The site on this tRNA methyltransferase from Bacillales poses a problem of mixed chemistry. Its helices present phenylalanines, isoleucines and a tyrosine, with lysine and glutamate side chains right beside them. A nanobody has to cover the greasy surface without stranding the charges.

Target sequence: MKIFENIINHKVSTITTEELLKYAKQFQISINQTQAKQIANYLRGKQVNIFQDSERSKIIKEIAKIAGPDTAREVNKLFMQFTK

Starting nanobody: EVQLQASGGGLVQAGGSLRLSCAASGRTFLAISMAWFRQAPGKEREFVTAILFFVGYKSYTDSVKGRFTISRDNAKNTVYLEMNSLKPEDTAVYYCATGRSLRPEAPRRIDGMNYWGQGTQVTVSS

Co-folded model of the target and the binder:
Amino acid sequence: MKIFENIINHKVSTITTEELLKYAKQFQISINQTQAKQIANYLRGKQVNIFQDSERSKIIKEIAKIAGPDTAREVNKLFMQFTK
Amino acid sequence: EVQLQASGGGLVQAGGSLRLSCAASGRTFLAISMAWFRQAPGKEREFVTAILFFVGYKSYTDSVKGRFTISRDNAKNTVYLEMNSLKPEDTAVYYCATGRSLRPEAPRRIDGMNYWGQGTQVTVSS
């Protein structure tokens, strides 16, 4: 179980701007290229565990700063669903 | 709101091969994993294989490892199950299902699936 969490967390920490835009479109999240670049830069190199509530909250707060509270709320809903 | 259509079943002799397809339509962005389950007459539905799309992770029940391969065509929202070296005990209705969890154990359980297809019959004769 933890090995798969590490694989998923590693993918999150290496996500590119292009991938982030692709996923945002796929999940109907509104972000532009500048916001996606800022979010990807924030995630790059961090050892974030998206399955841990406190670490997810830090990501959501940063998304709120970059893309606004409505976008952050929508992303949080998806994270909660995906990490159950 | 995801509709799943399973197809490709049929009658084959033991040792033969079949390819099942599961096409997704509707709000396909809600499907982040897809799994195949099977149900033989008088038995409970059981896990066969799954793919977790985000990282391409695949899992198989022990009895099909080395014989079955799951794959995905992202452009067609379609998942395939290549079944080789088929045995009479593989006879079942095969169901595809989709789920919303990134947890690798979720697609192995019936209650981890959100949407189900109708199923396709696979019959393996000796």
């Amino acid at each position: 179980m933890k090995i798969f969490e590490n694989i998923i967390n590693h993918k999150v920490s290496t996500i590119t701007t292009e991938e982030l835009l692709k996923y945002a479109k796929q999940f109907q999240i509104s972000i532009n290229q500048t916001q996606a670049k800022q979010i990807a830069n924030y995630l790059r190199g961090k050892q974030v565990n998206i399955f841990q509530d406190s670490e997810r909250s830090k990501i959501i707060k940063e998304i709120a700063k970059i893309a606004g509270p409505d976008t952050a709320r929508e992303v949080n809903k998806l994270f909660m669903q995906f990490t159950k | 709101e995801v509709q799943l259509q399973a197809s490709g079943g049929g009658l084959v002799q033991a040792g033969g091969s079949l390819r099942l397809s599961c096409a997704a339509s509707g709000r396909t962005f809600l499907a982040i994993s897809m799994a195949w389950f099977r149900q033989a007459p008088g038995k409970e539905r059981e896990f066969v294989t799954a793919i977790l799309f985000f990282v391409g992770y695949k899992s198989y029940t022990d009895s099909v490892k080395g014989r079955f391969t799951i794959s995905r065509d992202n452009a067609k929202n379609t998942v395939y199950l290549e079944m080789n070296s088929l045995k009479p005990e593989d006879t079942a209705v095969y169901y595809c299902a989709t789920g919303r969890s990134l947890r690798p154990e979720a697609p192995r359980r019936i209650d981890g699936m959100n949407y189900w297809g109708q199923g396709t019959q696979v019959t393996v004769s000796s």

Every structure here is a model, and each gain, loss or tie in binding comes from calculation rather than experiment. Residues are numbered sequentially along each chain, not by an antibody scheme. Each mutant is built on and compared with the reference, the best design so far, which is at first the starting nanobody.

## Mutant 1: across the three loops

The substitutions are F to S at position 29, A to I at 31, V to T at 55 and R to Y at 100. Together they are predicted to weaken binding, and the model finds no reliable pose.

In the reference, binder F29 lies against target Q26, F27 and Q28, V55 against target I7, I8 and K11, and R100 against target Q81. Binder A31 has no lasting contact. Serine removes a ring and threonine brings a hydroxyl to a greasy patch, so either could be costly.

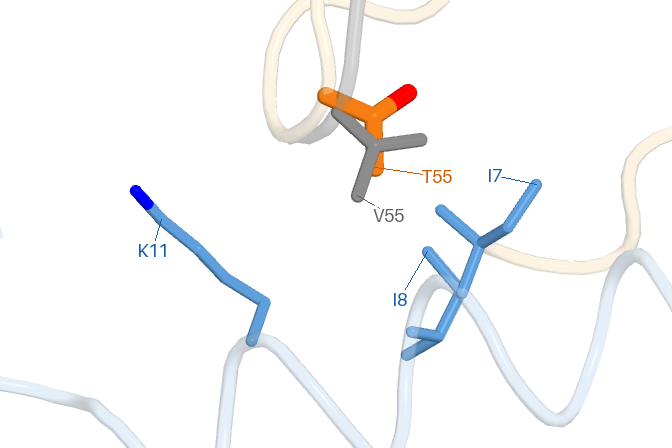
V to T at binder position 55 near target I7, I8 and K11, with the old side chain gray, the new one orange and target residues blue. These views use one predicted model apiece and draw its polar contacts as dashes; only those that persist from model to model count as bonds in the text.

## Mutant 2: CDR2 aromatics and CDR3 charges

Here the changes are F to L at position 54, Y to N at 57, S to R at 101 and R to K at 103. The calculation disfavors them and cannot place the nanobody with confidence.

Both lost rings had partners: binder F54 meets target I8, K11, V12 and Y23, and Y57 meets target F4. Binder S101 hydrogen-bonds to the target backbone at K84, while R103 bonds to it at T83 and K84 and forms a salt bridge with target E5. Lysine keeps the charge but may not reproduce arginine's spread of hydrogen bonds.

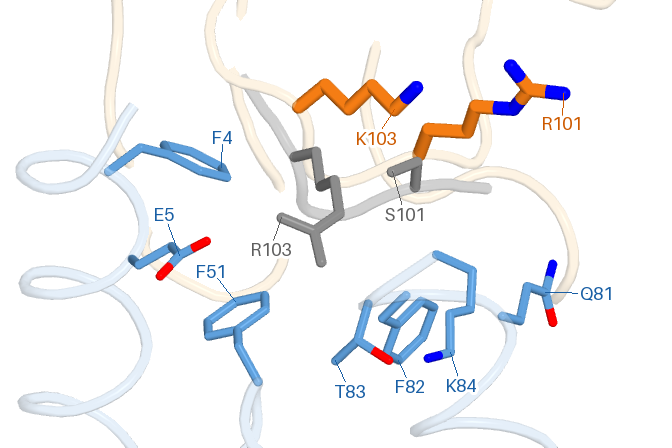
R to K at binder position 103 and S to R at 101, near target E5, F51, T83 and K84.

## Mutant 3: position 104

A single substitution, P to E at position 104, is predicted to stabilize the complex. This mutant becomes the reference.

The proline rested on target F4. The glutamate instead makes a hydrogen bond through its backbone to target E5, although this brings two negative charges close. Proline has no backbone NH and restricts a loop's shape, so its removal may matter more than the new charge.

The wider interface shifts too. Binder F54 gains a backbone hydrogen bond to target Y23, Y57 reaches target I7, and S59 reaches target F4. Binder F29 leaves target Q26 and F27, and F54 leaves target V12.

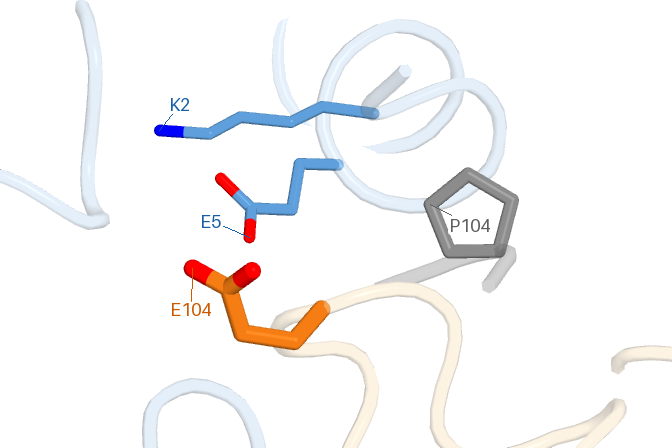
P to E at binder position 104 near target K2 and E5, with the old binder laid onto the new pose.

## Mutant 4: two tyrosines

F to Y at position 54, paired with R to Y at 108, is computed to be unfavorable.

Binder Y54 still sits against target Y23 and F27 but lacks the backbone hydrogen bond to Y23. Binder position 108 touches target F4 with either side chain, while S59 loses that contact. The added hydroxyl at 54 may fit poorly, though the change at 108 could also be responsible.

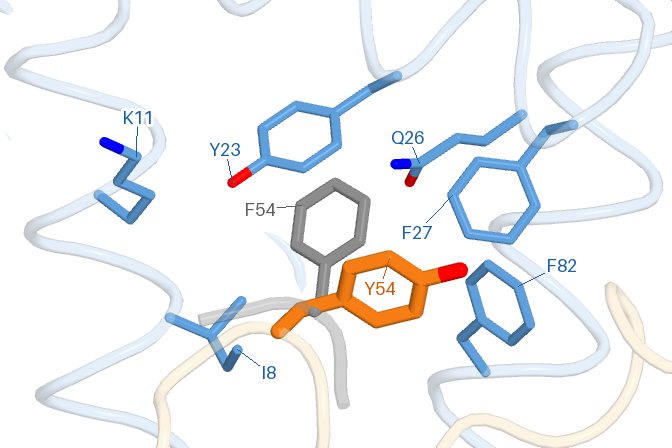
F to Y at binder position 54, among target I8, K11, Y23 and F27.

## Mutant 5: further along CDR3

This mutant carries E to I at position 105 and P to D at 107. It is predicted to destabilize the complex, and its pose is uncertain.

In the reference, binder E105 lies along target M1, K2 and F4 and hydrogen-bonds to the target backbone at I3 and F4. Isoleucine's side chain cannot make such bonds. Aspartate, meanwhile, puts a charge where binder P107 touched target F4.

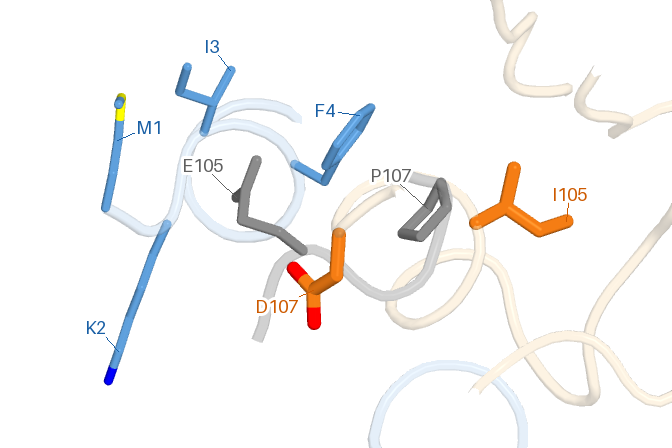
E to I at binder position 105 and P to D at 107, laid onto the earlier pose beside target M1, K2, I3 and F4.

## Mutant 6: CDR2 changes with two acids

The substitutions are Y to F at position 57, S to P at 59, S to D at 101 and R to E at 103. The calculation strongly disfavors this set, and no dependable pose emerges.

Binder Y57 and S59 both touched target F4. Binder S101 and R103 donated hydrogen bonds to the target backbone, at K84 and at F51 and T83 respectively. Carboxylates cannot donate those bonds, which plausibly outweighs any relief from removing R103's positive charge near target R56.

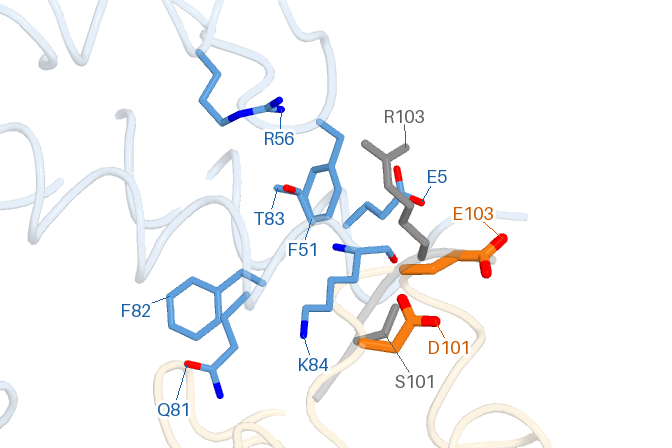
R to E at binder position 103 and S to D at 101, laid onto the earlier pose near target E5, F51, R56, T83 and K84.

## Mutant 7: position 100

On its own, R to L at position 100 leaves predicted binding about the same, so the reference stays.

The arginine sat near target K84, a like charge, whereas leucine settles against target Q81. Binder F29 regains target Q26 and F27, and R103 regains its salt bridge to target E5. However, binder F54, V55 and Y57 each give up an interaction with the target, and the gains and losses appear to cancel.

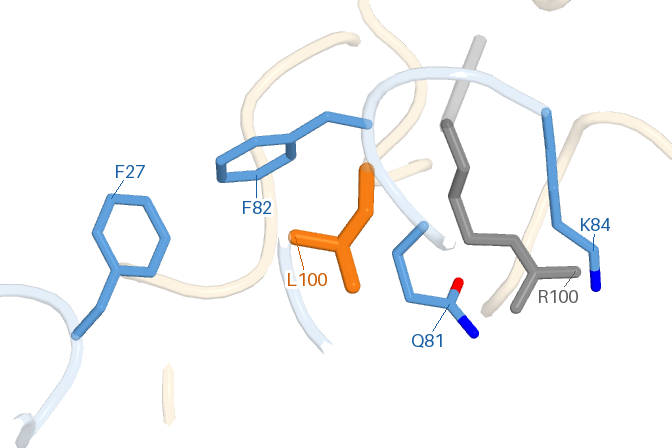
R to L at binder position 100, near target Q81, F82 and K84.

## Mutant 8: four nonpolar positions

Next come F to Q at position 54, V to E at 55, L to S at 102 and P to A at 107. Predicted binding weakens sharply, with no convincing pose.

Binder F54 covered target Y23 and F27, V55 covered target I7 and K11, and P107 touched target F4. Binder L102 nestled among target F4, I8 and F51, with a backbone-to-backbone hydrogen bond to target F82. Polar replacements at 54, 55 and 102 probably leave much of this hydrophobic surface poorly covered.

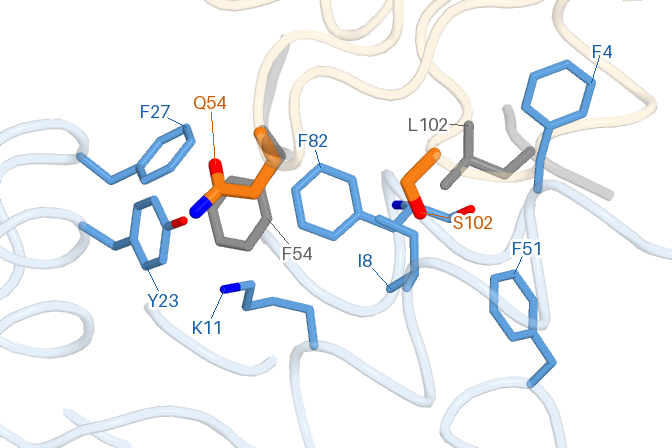
L to S at binder position 102 and F to Q at 54, laid onto the earlier pose among target F4, I8, Y23, F27 and F51.

## Mutant 9: two leucines

L to K at position 30 with L to R at 102 is computed to be highly unfavorable. The model fails to settle on a pose.

Binder L30 bonded to target Q81 through its backbone, which lysine could in principle also do. The likelier culprit is arginine at 102, since it would bury a charge among target F4, I8 and F51.

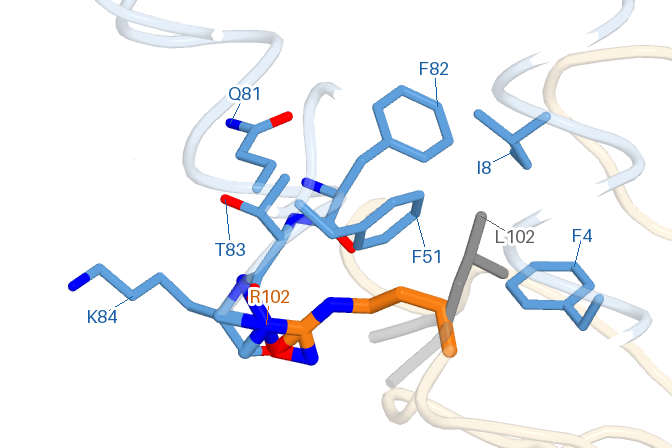
L to R at binder position 102, among target F4, I8, F51 and F82.

## Mutant 10: lysine at 59

Changing S to K at position 59 is predicted to weaken binding.

Serine touched target F4, but lysine finds no steady partner. Binder E105 and P107 also lose F4, and E104 loses its backbone bond to target E5. Binder F29 recovers its contacts and R103 its salt bridge, apparently without compensating. A long, charged side chain here seems to unsettle the packing around target F4.

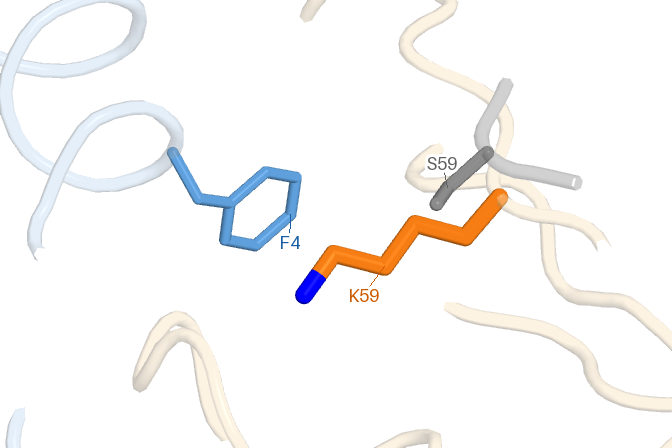
S to K at binder position 59, near target F4.

## Mutant 11: tyrosine at 59

With S to Y at position 59, the calculation sees essentially no change, and the reference is kept.

The ring reaches target I3 as well as F4, so there is room for bulk. Yet binder F54 loses its backbone bond to target Y23, and V55 slips off target I7, which may offset the extra packing.

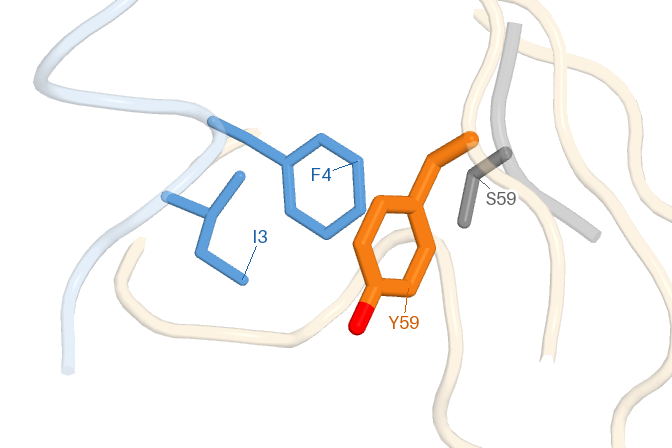
S to Y at binder position 59, near target I3 and F4.

## Mutant 12: positions 30, 52, 100 and 107

The substitutions are L to S at position 30, L to F at 52, R to L at 100 and P to A at 107. The calculation favors the combination, and all four pass into the new reference.

Binder position 30 trades a backbone bond to target Q81 for contact with target F27. Binder F52 touches target F4 as leucine did, while A107 lets go of it. Binder L100 again meets target Q81 and removes the like charge near target K84.

Elsewhere, binder F54 gains target V12 and I15 but loses its bond to Y23, R103 pairs with target E5, and Y57 and S59 each shed a contact. Leucine at 100 was neutral alone, so the gain presumably needs at least one of the other substitutions.

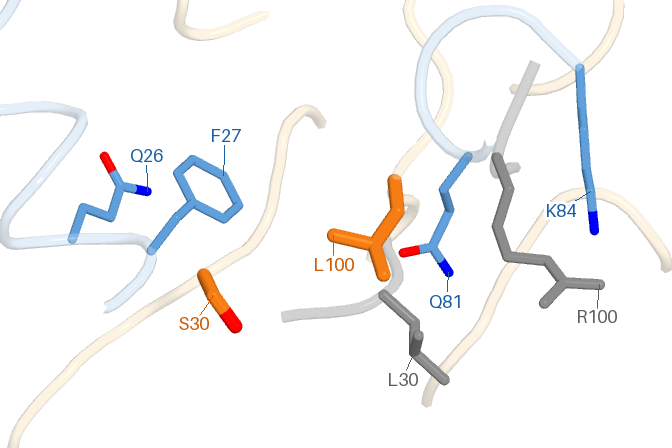
R to L at binder position 100 and L to S at 30, near target Q26, F27, Q81 and K84.

## Mutant 13: positions 52 and 113

F to L at position 52, which restores the starting residue, comes with M to L at 113. The pair is predicted to strengthen binding and is carried into the reference.

Binder position 52 touches target F4 either way, and 113 has no persistent target contact. Binder V55 gains target F4, while F54, L102 and R103 lose target I15, F51 and T83 side-chain packing, respectively. These contacts do not explain the improvement.

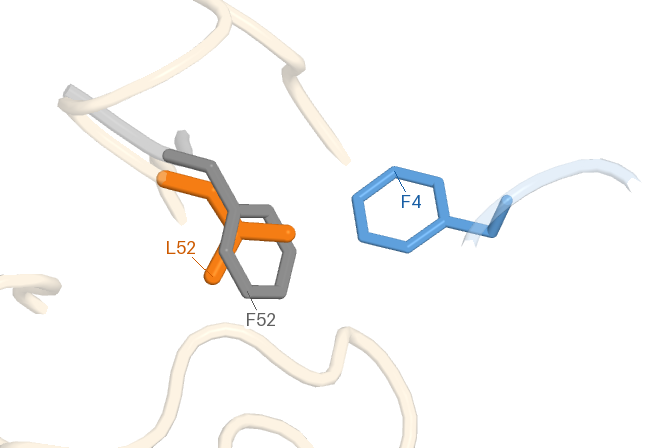
F to L at binder position 52, near target F4.

## Mutant 14: positions 29 and 100

Combining F to Y at position 29 with L to V at 100 is predicted to destabilize the complex.

Binder F29 only grazed target Q26, whereas tyrosine lies against target F27 and Q28. Valine keeps the contact with target Q81. Binder A31, however, loses a backbone hydrogen bond to target Q26, which may cost more than the new packing returns.

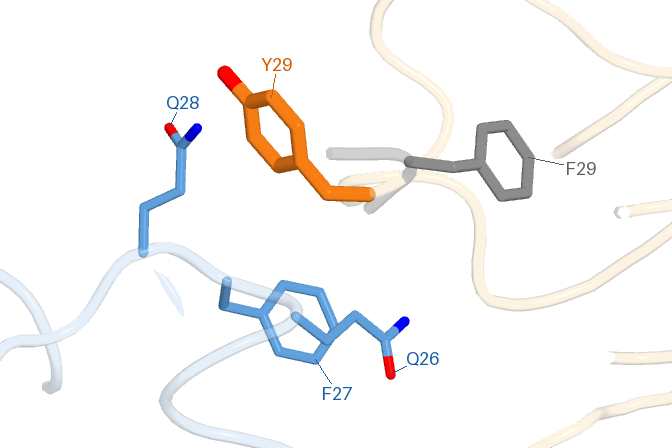
F to Y at binder position 29, near target Q26, F27 and Q28.

## Mutant 15: positions 32, 55, 103 and 104

This set is I to F at position 32, V to I at 55, R to N at 103 and E to F at 104. It is computed to be very unfavorable and yields no trustworthy pose.

Binder I32 fits against target F27 and F82, V55 against target F4, I7, I8 and K11, and E104 against target F4. Larger side chains may crowd these spots. Asparagine at 103, short and neutral, cannot keep the salt bridge to target E5.

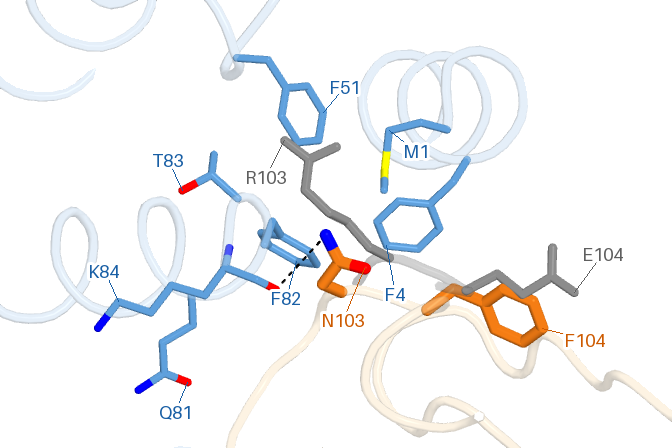
R to N at binder position 103 and E to F at 104, near target F4, F51, T83 and K84.

## Mutant 16: positions 32 and 101 to 103

The changes are I to L at position 32, S to N at 101, L to Q at 102 and R to Y at 103. They are predicted to weaken binding greatly, leaving the pose unresolved.

Leucine alters the shape presented to target F27 and F82. The other three rewrite the stretch that hydrogen-bonds to the target backbone from F82 to K84. Glutamine brings a polar amide to target I8 and F82, and tyrosine forfeits the salt bridge to E5, so several losses probably add up.

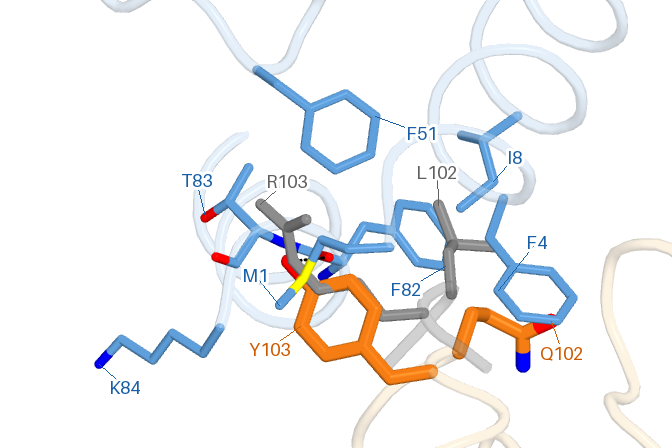
R to Y at binder position 103 and L to Q at 102, near target I8, F51, F82, T83 and K84.

## What this target wants

The best design is mutant 13: EVQLQASGGGLVQAGGSLRLSCAASGRTFSAISMAWFRQAPGKEREFVTAILFFVGYKSYTDSVKGRFTISRDNAKNTVYLEMNSLKPEDTAVYYCATGLSLREEAARRIDGLNYWGQGTQVTVSS

It differs from the start by L to S at position 30, R to L at 100, P to E at 104, P to A at 107 and M to L at 113. The calculation favors it over the start by a wide margin, though its modelled interface is only moderately certain.

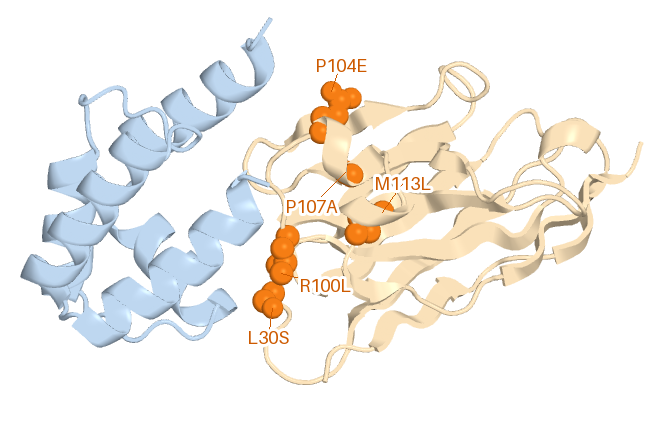
The whole final complex, with the target pale blue, the binder pale orange and side chains that differ from the start as orange spheres.

The predictions favor well-fitted nonpolar side chains over the target's hydrophobic face. Binder F54 and V55 cover the patch around target I7, I8, K11, V12 and Y23. Binder L52 and Y57 meet target F4, I32 meets target F27 and F82, and L102 meets target I8 and F82.

They also favor a precise polar grip on the end of the target chain. Binder S101, the backbone of L102 and R103 hydrogen-bond to the target backbone from F82 to K84, and R103 pairs with target E5. Glutamate is preferred to proline at binder position 104, the only gain traced to a single substitution. Position 100 accepts leucine, and 59 accepts serine or tyrosine.

The calculations argue against lysine at binder position 59, polar or charged side chains at 54, 55 and 102, and any of the replacements tried for R103. Only the first was tested alone, so the others are inferences from combined substitutions.